Researcher: The target is an ECF-subfamily RNA polymerase sigma-70 factor from Algoriphagus, possibly a single domain: MKSDKLEKDIWQGLVENNRKYQEILYRRYYSYGMSICLRYTQTREEAKEILHDGFMVLYKTPRKLDPSLPFKPWFRRVLINRCINHFKKHHKKMDETGFDQITESETSEPSPLESMQYEELLQLILRLPSAYQAVFNLYILDGYTHDEIAKLLDISVGTSKSNLSRARQKLREMLNTQSNEREFLRQER

The starting design is a 91-residue minibinder: MELIDKKPFYAILADFNRNIANAKTQEERDAALANYLKKGLHFFAEEEEKQDEIDDAIKGDDKALKLKHATHLAQLLDLEKQYLLALILIP

Folding the sequences together gives this model.
Amino acid sequence: MKSDKLEKDIWQGLVENNRKYQEILYRRYYSYGMSICLRYTQTREEAKEILHDGFMVLYKTPRKLDPSLPFKPWFRRVLINRCINHFKKHHKKMDETGFDQITESETSEPSPLESMQYEELLQLILRLPSAYQAVFNLYILDGYTHDEIAKLLDISVGTSKSNLSRARQKLREMLNTQSNEREFLRQER
Amino acid sequence: MELIDKKPFYAILADFNRNIANAKTQEERDAALANYLKKGLHFFAEEEEKQDEIDDAIKGDDKALKLKHATHLAQLLDLEKQYLLALILIP
Repeated sequence: MKSDKLEKDIWQGLVENNRKYQEILYRRYYSYGMSICLRYTQTREEAKEILHDGFMVLYKTPRKLDPSLPFKPWFRRVLINRCINHFKKHHKKMDETGFDQITESETSEPSPLESMQYEELLQLILRLPSAYQAVFNLYILDGYTHDEIAKLLDISVGTSKSNLSRARQKLREMLNTQSNEREFLRQER
Repeated sequence: MELIDKKPFYAILADFNRNIANAKTQEERDAALANYLKKGLHFFAEEEEKQDEIDDAIKGDDKALKLKHATHLAQLLDLEKQYLLALILIP
């Protein structure tokens, strides 16, 4: 069912450090965890590494999980915390080029807004400067408050709000430029 | 065929647009945004559960369920696009 909770036998196996149940959990939540980590990392290999570390946190200290509460939201926060710690390490090293690995795939030319696909919109978000992208993802996609973001990213609440505003402004500029170019090209026919 | 009842989503979007249009302070705008995010994230979480249920029901090469899964996903992604565009485009 929508199961927000782990099954009792899986929970008990985790508490007992039982490798069979660790493998069941890994296989069951691998795709969910990857979908989260890919939003916060520059390469698929980074995402896999962070996901593995997230499972290891659970295996080492399974009692941090409250089995009476939903598993996916808890695991998501574990993974996001680890992604952000990894991001802060790489952000200091890659301030000027935070999109290098993502841009290795040539982004396709965006469609007009009414015909734009979701994947095209995600590519625009991935082109944001890393600090703007992190706040956008945390606030808009993952439901963190500005207070939580400030603590997680080690920034002020005001900086969290301004980075969100800058992220949105940059995205509006990207969307407006592409819309204007496509409207102009249609008119030349 | 429509697999997602879109009426609750469009009600959420209409409320957001109205609240932004009527907001007179930054505090009111922030509240409108927070409410939109709360309701939107809830709507999508429920639809993702349906997506998971369809996926869990697929056994072997059941082409009808695979098509239902793909159709539900396409409809969900279109709504997610609309959801994100409203957040980006409102000043």

Where do they meet?

Modeller: Binder helices 2 and 3 lie against a mostly helical site, including the target's Y118, L121, F136, Y139 and I140 and its basic K72, R168 and R172. The structures and binding effects, however plausible, are computed rather than measured.

Researcher: In helix 2, E49 sits near the target's like-charged D4, D52 pairs with its K72 and E53 grazes its M1. In helix 3, L89 brushes target R172 and L175. Tell me whether E49D, D52Y, E53D and L89K together affect binding.

Modeller: They don't appear to in the predictions, so the start remains the working design. D49 takes over the salt bridge to target K72 and Y52 leans on target R28, possibly an even trade.

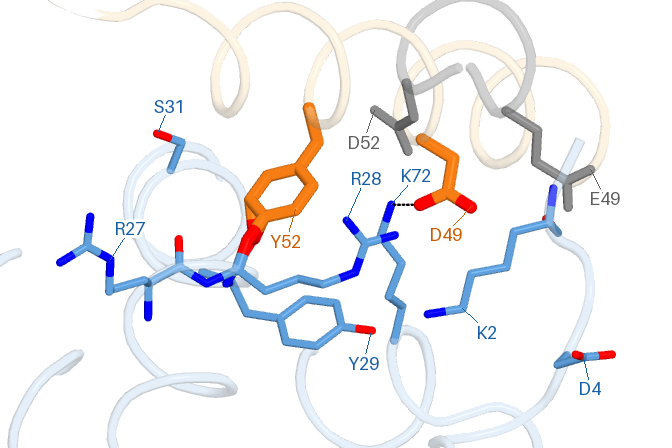
E49D and D52Y, old side chains gray and new ones orange, with target residues including D4, R28 and K72 in blue. Each close-up shows one of several predicted models, with close polar atoms joined by dashes; only those that persist from model to model count as bonds in the text.

Researcher: What is the expected outcome of D55R, at a helix 2 position without steady target contact?

Modeller: Probably improved binding, and it joins the working design. R55 lies near the target's R28, also positive, so the contacts don't explain the gain.

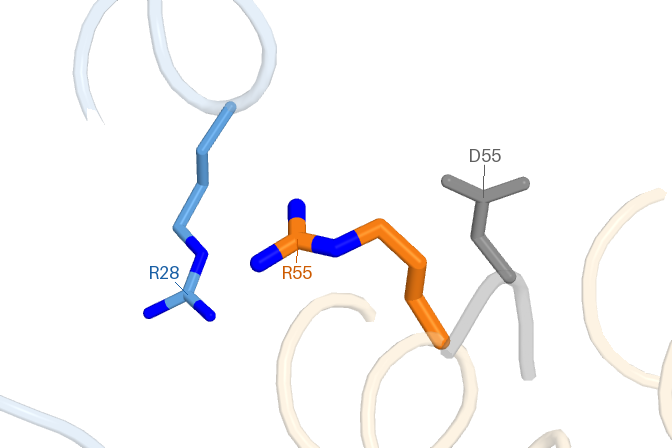
D55R beside target R28.

Researcher: L87, in helix 3, rests on target I140, its backbone hydrogen-bonded to target R168. I only have budget for improvements. Does L87A qualify?

Modeller: It qualifies; predicted binding rises sharply, and it is kept. Alanine retains both contacts, while binder L84 shifts from target Y118 to F136. A smaller side chain may let the helix seat better.

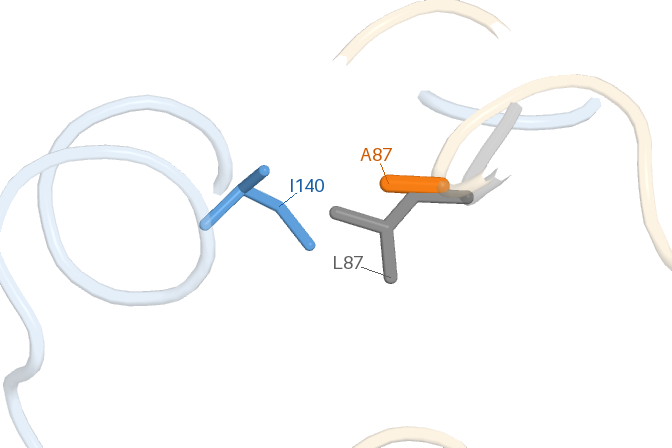
L87A beside target I140.

Researcher: Suppose Y10R in helix 1, E46Q and E49R in helix 2, and L84E in helix 3 were introduced. Y10 and E46 lack steady contacts, E49 neighbours target D4, and L84 nestles against target L121, F136 and L141. What would happen?

Modeller: Modelled binding would weaken greatly, so the mutant is dropped. It has no reliable bound arrangement. Burying a charge at 84 is a plausible cause, though no substitution is isolated.

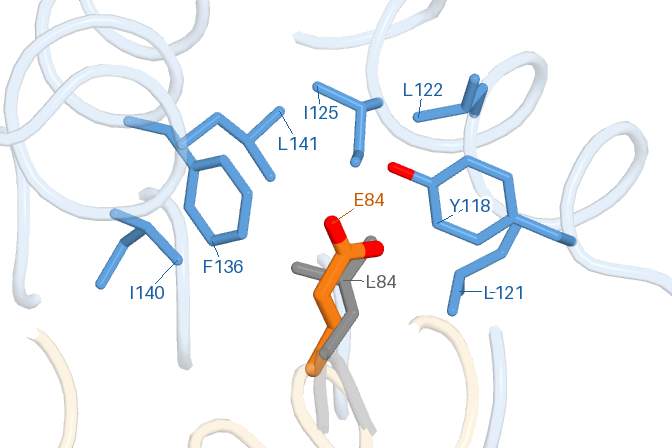
L84E laid onto the earlier design's pose, among target residues including L121, F136 and L141.

Researcher: A34, in helix 2, grazes target Y139. Would swapping in A34S be an upgrade?

Modeller: No, more of a wash in the predictions, and it isn't kept. Binder L84 regains target Y118, but serine is as marginal a contact as alanine, which may be why little changes.

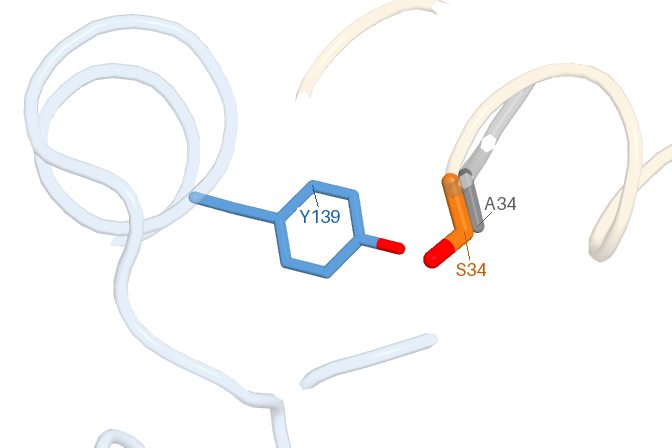
A34S beside target Y139.

Researcher: A87 touches target I140 and R168. Does A87R make the association less stable?

Modeller: Yes, it is predicted to be far less stable, so alanine stays. Both contacts persist, but arginine puts a positive charge beside target R168. Repulsion and renewed bulk probably both count.

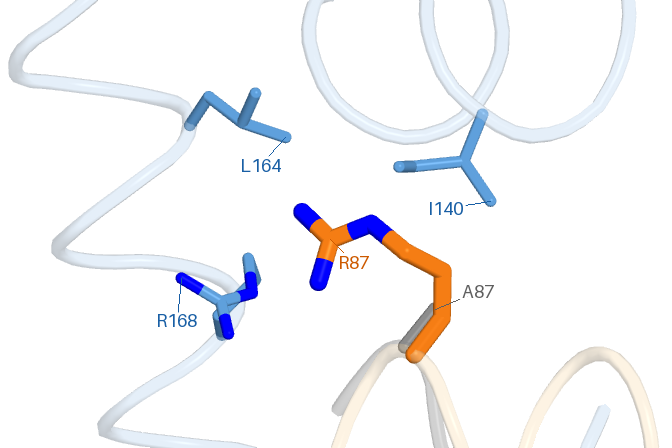
A87R with target I140, L164 and R168.

Researcher: Y83, in helix 3, only just reaches target I140. Tell me whether Y83F affects binding.

Modeller: It isn't predicted to, and tyrosine stays. Phenylalanine makes the same glancing contact, suggesting the hydroxyl adds little here.

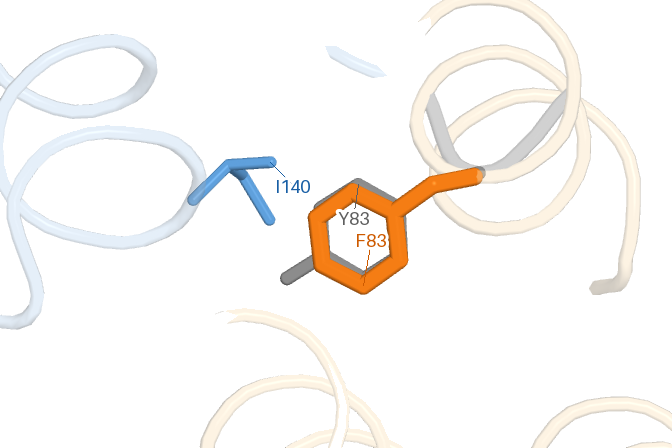
Y83F beside target I140.

Researcher: What is expected from A34W, R55T, I88A and L89V? I88, in helix 3, lies against target F136, L171 and R172. The others touch lightly: A34 at target Y139, R55 at its R28, and L89 at its L113, R172 and L175.

Modeller: Greatly diminished binding is expected, so none is kept. W34 gains target Y139, Y144 and T145, but A88 retains only packing with target L171 and a backbone hydrogen bond to R172. Losing isoleucine's hydrophobic bulk may be responsible, though the substitutions come together.

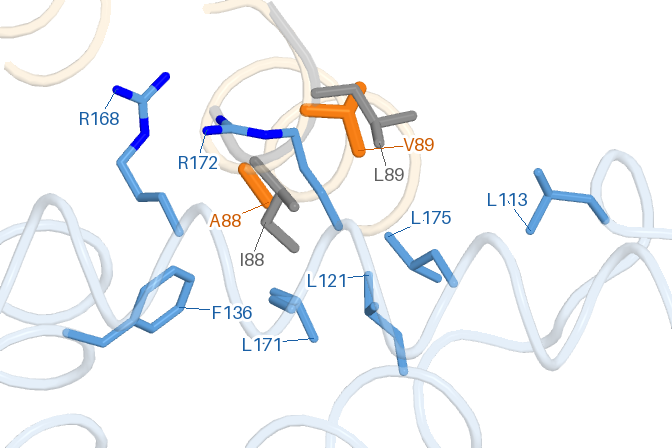
I88A and L89V with target residues including F136, L171, R172 and L175.

Researcher: E48, in helix 2, leans on target Y32 and pairs with target K72. Does E48D earn a place in my budget?

Modeller: It doesn't; predicted binding is flat. The shorter aspartate keeps the salt bridge and loses the tyrosine contact, which seems dispensable.

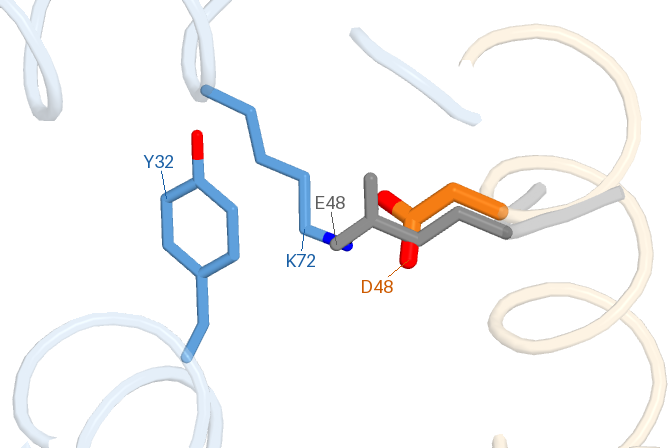
E48D with target Y32 and K72.

Researcher: Suppose L13R were introduced in helix 1, where leucine has no steady target partner. What would happen?

Modeller: Probably little change in computed binding, so leucine stays. R13 reaches target F184 and forms a salt bridge with target E188, but the cost of taking those charges from water may cancel the benefit.

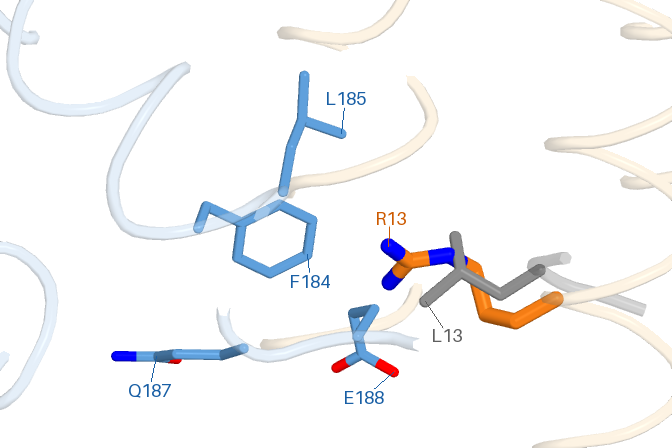
L13R with target residues including F184 and E188.

Researcher: Suppose someone swapped in L37V, E49N and E53D in helix 2, plus E80K in helix 3. L37 contacts target Y139 and I140, E49 neighbours target D4, E53 grazes target K2, and E80 rests on target Y118. An upgrade?

Modeller: Yes, a predicted upgrade, and this mutant becomes the working design. V37 and K80 keep those partners, N49 brushes target D4 and K72, and D53 holds no contact. Binder L33 gains target Y139 and I140, and binder L41 gains target L141. Closer packing and less repulsion may both help, but no single substitution can be credited.

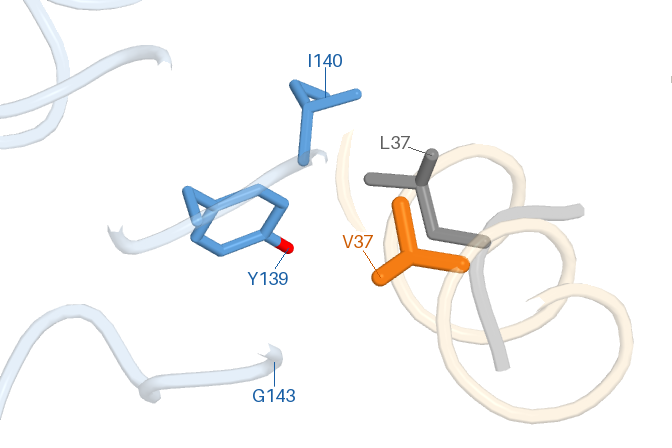
L37V with target Y139, I140 and G143.

Researcher: Do D52E, R55W, K81L and L84Y make the association less stable? D52 pairs with target K72 and R55 neighbours target R28. In helix 3, K81 hydrogen-bonds to target M116's backbone; it and L84 touch target Y118 and L121, and L84 also reaches target I125 and F136.

Modeller: Yes, the modelled association is less stable, and the mutant is set aside. E52 adds target Y29, but W55 has no steady partner and L81 loses the hydrogen bond. Y84 hydrogen-bonds to target Y118 while leaving I125 and F136. Tyrosine may fit this hydrophobic patch poorly, though the other losses could matter too.

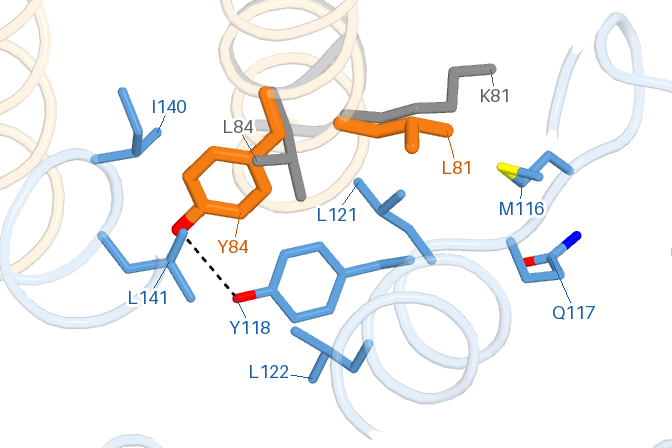
L84Y and K81L with target residues including M116, Y118, L121 and L141.

Researcher: Tell me whether A45S, N49D, H72F and A87V affect binding. A45 in helix 2 and H72 in helix 3 lack steady contacts, N49 brushes target D4 and K72, and A87 meets target I140 and R168.

Modeller: They don't appear to in the predictions, so none is adopted. D49 pairs with target K72, and V87 gains target F136 as binder I88 loses it. Valine may be compact enough to fit, at some cost to its neighbours' packing.

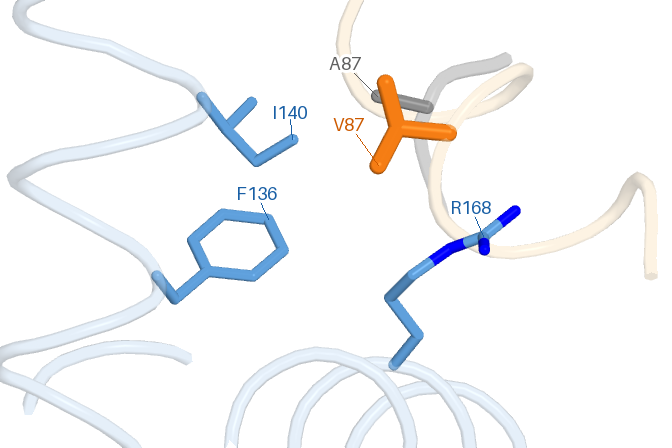
A87V with target F136, I140 and R168.

Researcher: What is expected from A34W, D53E, Y83F and I90A? A34 grazes target Y139, D53 has no partner, Y83 now hydrogen-bonds to target I140's backbone, and I90, in the terminal loop, bonds through its backbone to target R168.

Modeller: Binding is expected to be about unchanged, and the working design stands. W34 spreads over target Y139 and G143 to T145, while F83 loses its hydrogen bond and binder V37 loses target Y139. A90's backbone bonds to target R168 and R172. Gains and losses may balance.

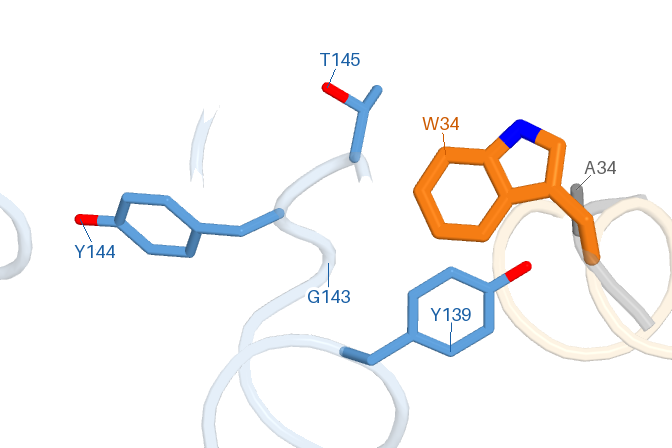
A34W with target Y139, G143, Y144 and T145.

Researcher: L85, in helix 3, contacts target L113, L121 and F184. Does L85M qualify as an improvement?

Modeller: It doesn't; computed binding is flat, so leucine stays. Methionine touches target L121 and L175, apparently a comparable hydrophobic fit.

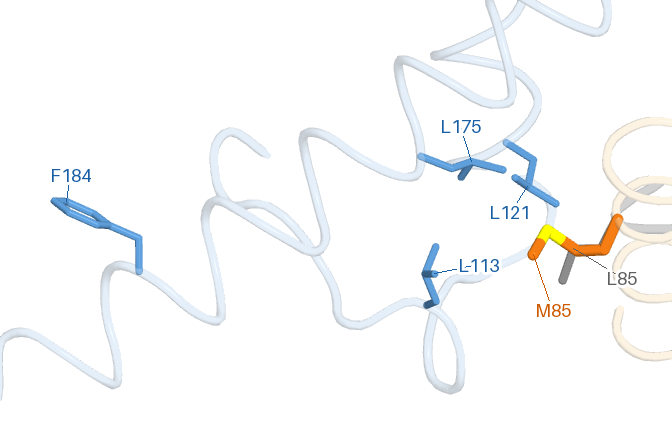
L85M with target L113, L121, L175 and F184.

Researcher: Suppose N49A were introduced, where asparagine skims target D4 and K72. What would happen?

Modeller: Little change is predicted, and asparagine stays. Alanine only grazes target S3 and D4, so neither side chain seems to contribute much.

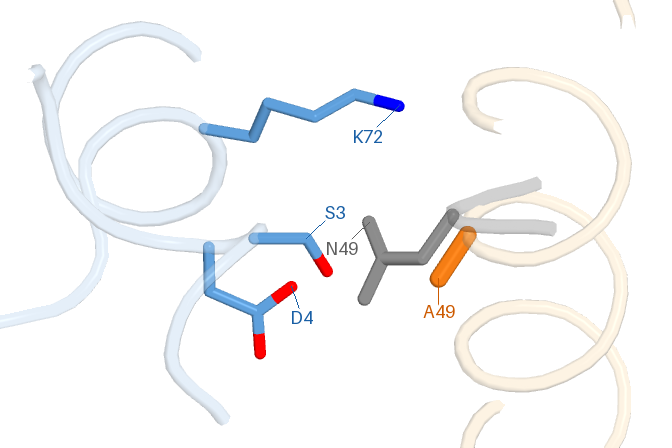
N49A with target S3, D4 and K72.

Researcher: Which design ranks highest overall?

Modeller: The one carrying L37V, E49N, E53D, D55R, E80K and L87A, predicted to bind far better than the start, with a confidently modelled interface: MELIDKKPFYAILADFNRNIANAKTQEERDAALANYVKKGLHFFAEEENKQDDIRDAIKGDDKALKLKHATHLAQLLDLKKQYLLAAILIP

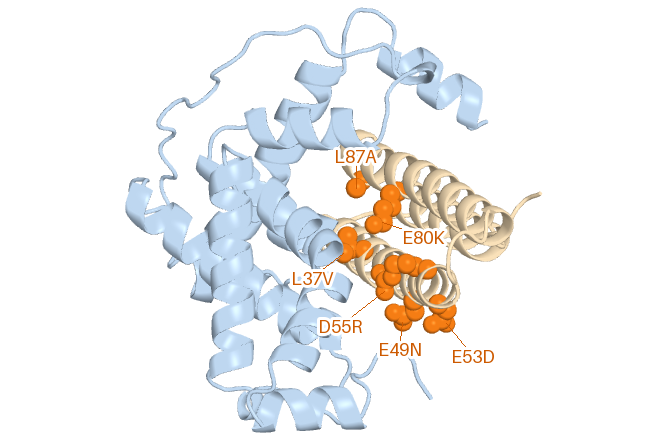
The final complex, target pale blue and binder pale orange, with side chains that differ from the start as orange spheres.

Researcher: What does this target want from a binder?

Modeller: The predictions favor an aliphatic face on helix 3, with L84, L85 and I88 covering target L121, F136 and L171; methionine also serves at 85. The clearest preference is a small side chain at 87, against target I140. Binder L33, V37 and L41 extend the packing across target Y139 to D142, while K81 hydrogen-bonds to target M116 and D52 pairs with target K72. Arginine is favored over aspartate at 55, for unclear reasons.

They disfavor leucine or arginine at 87. Glutamate or tyrosine at 84 and alanine at 88 also look risky, though each appears only alongside other substitutions. Extra contacts at the rim, as from binder positions 13 and 34, bring no evident predicted gain.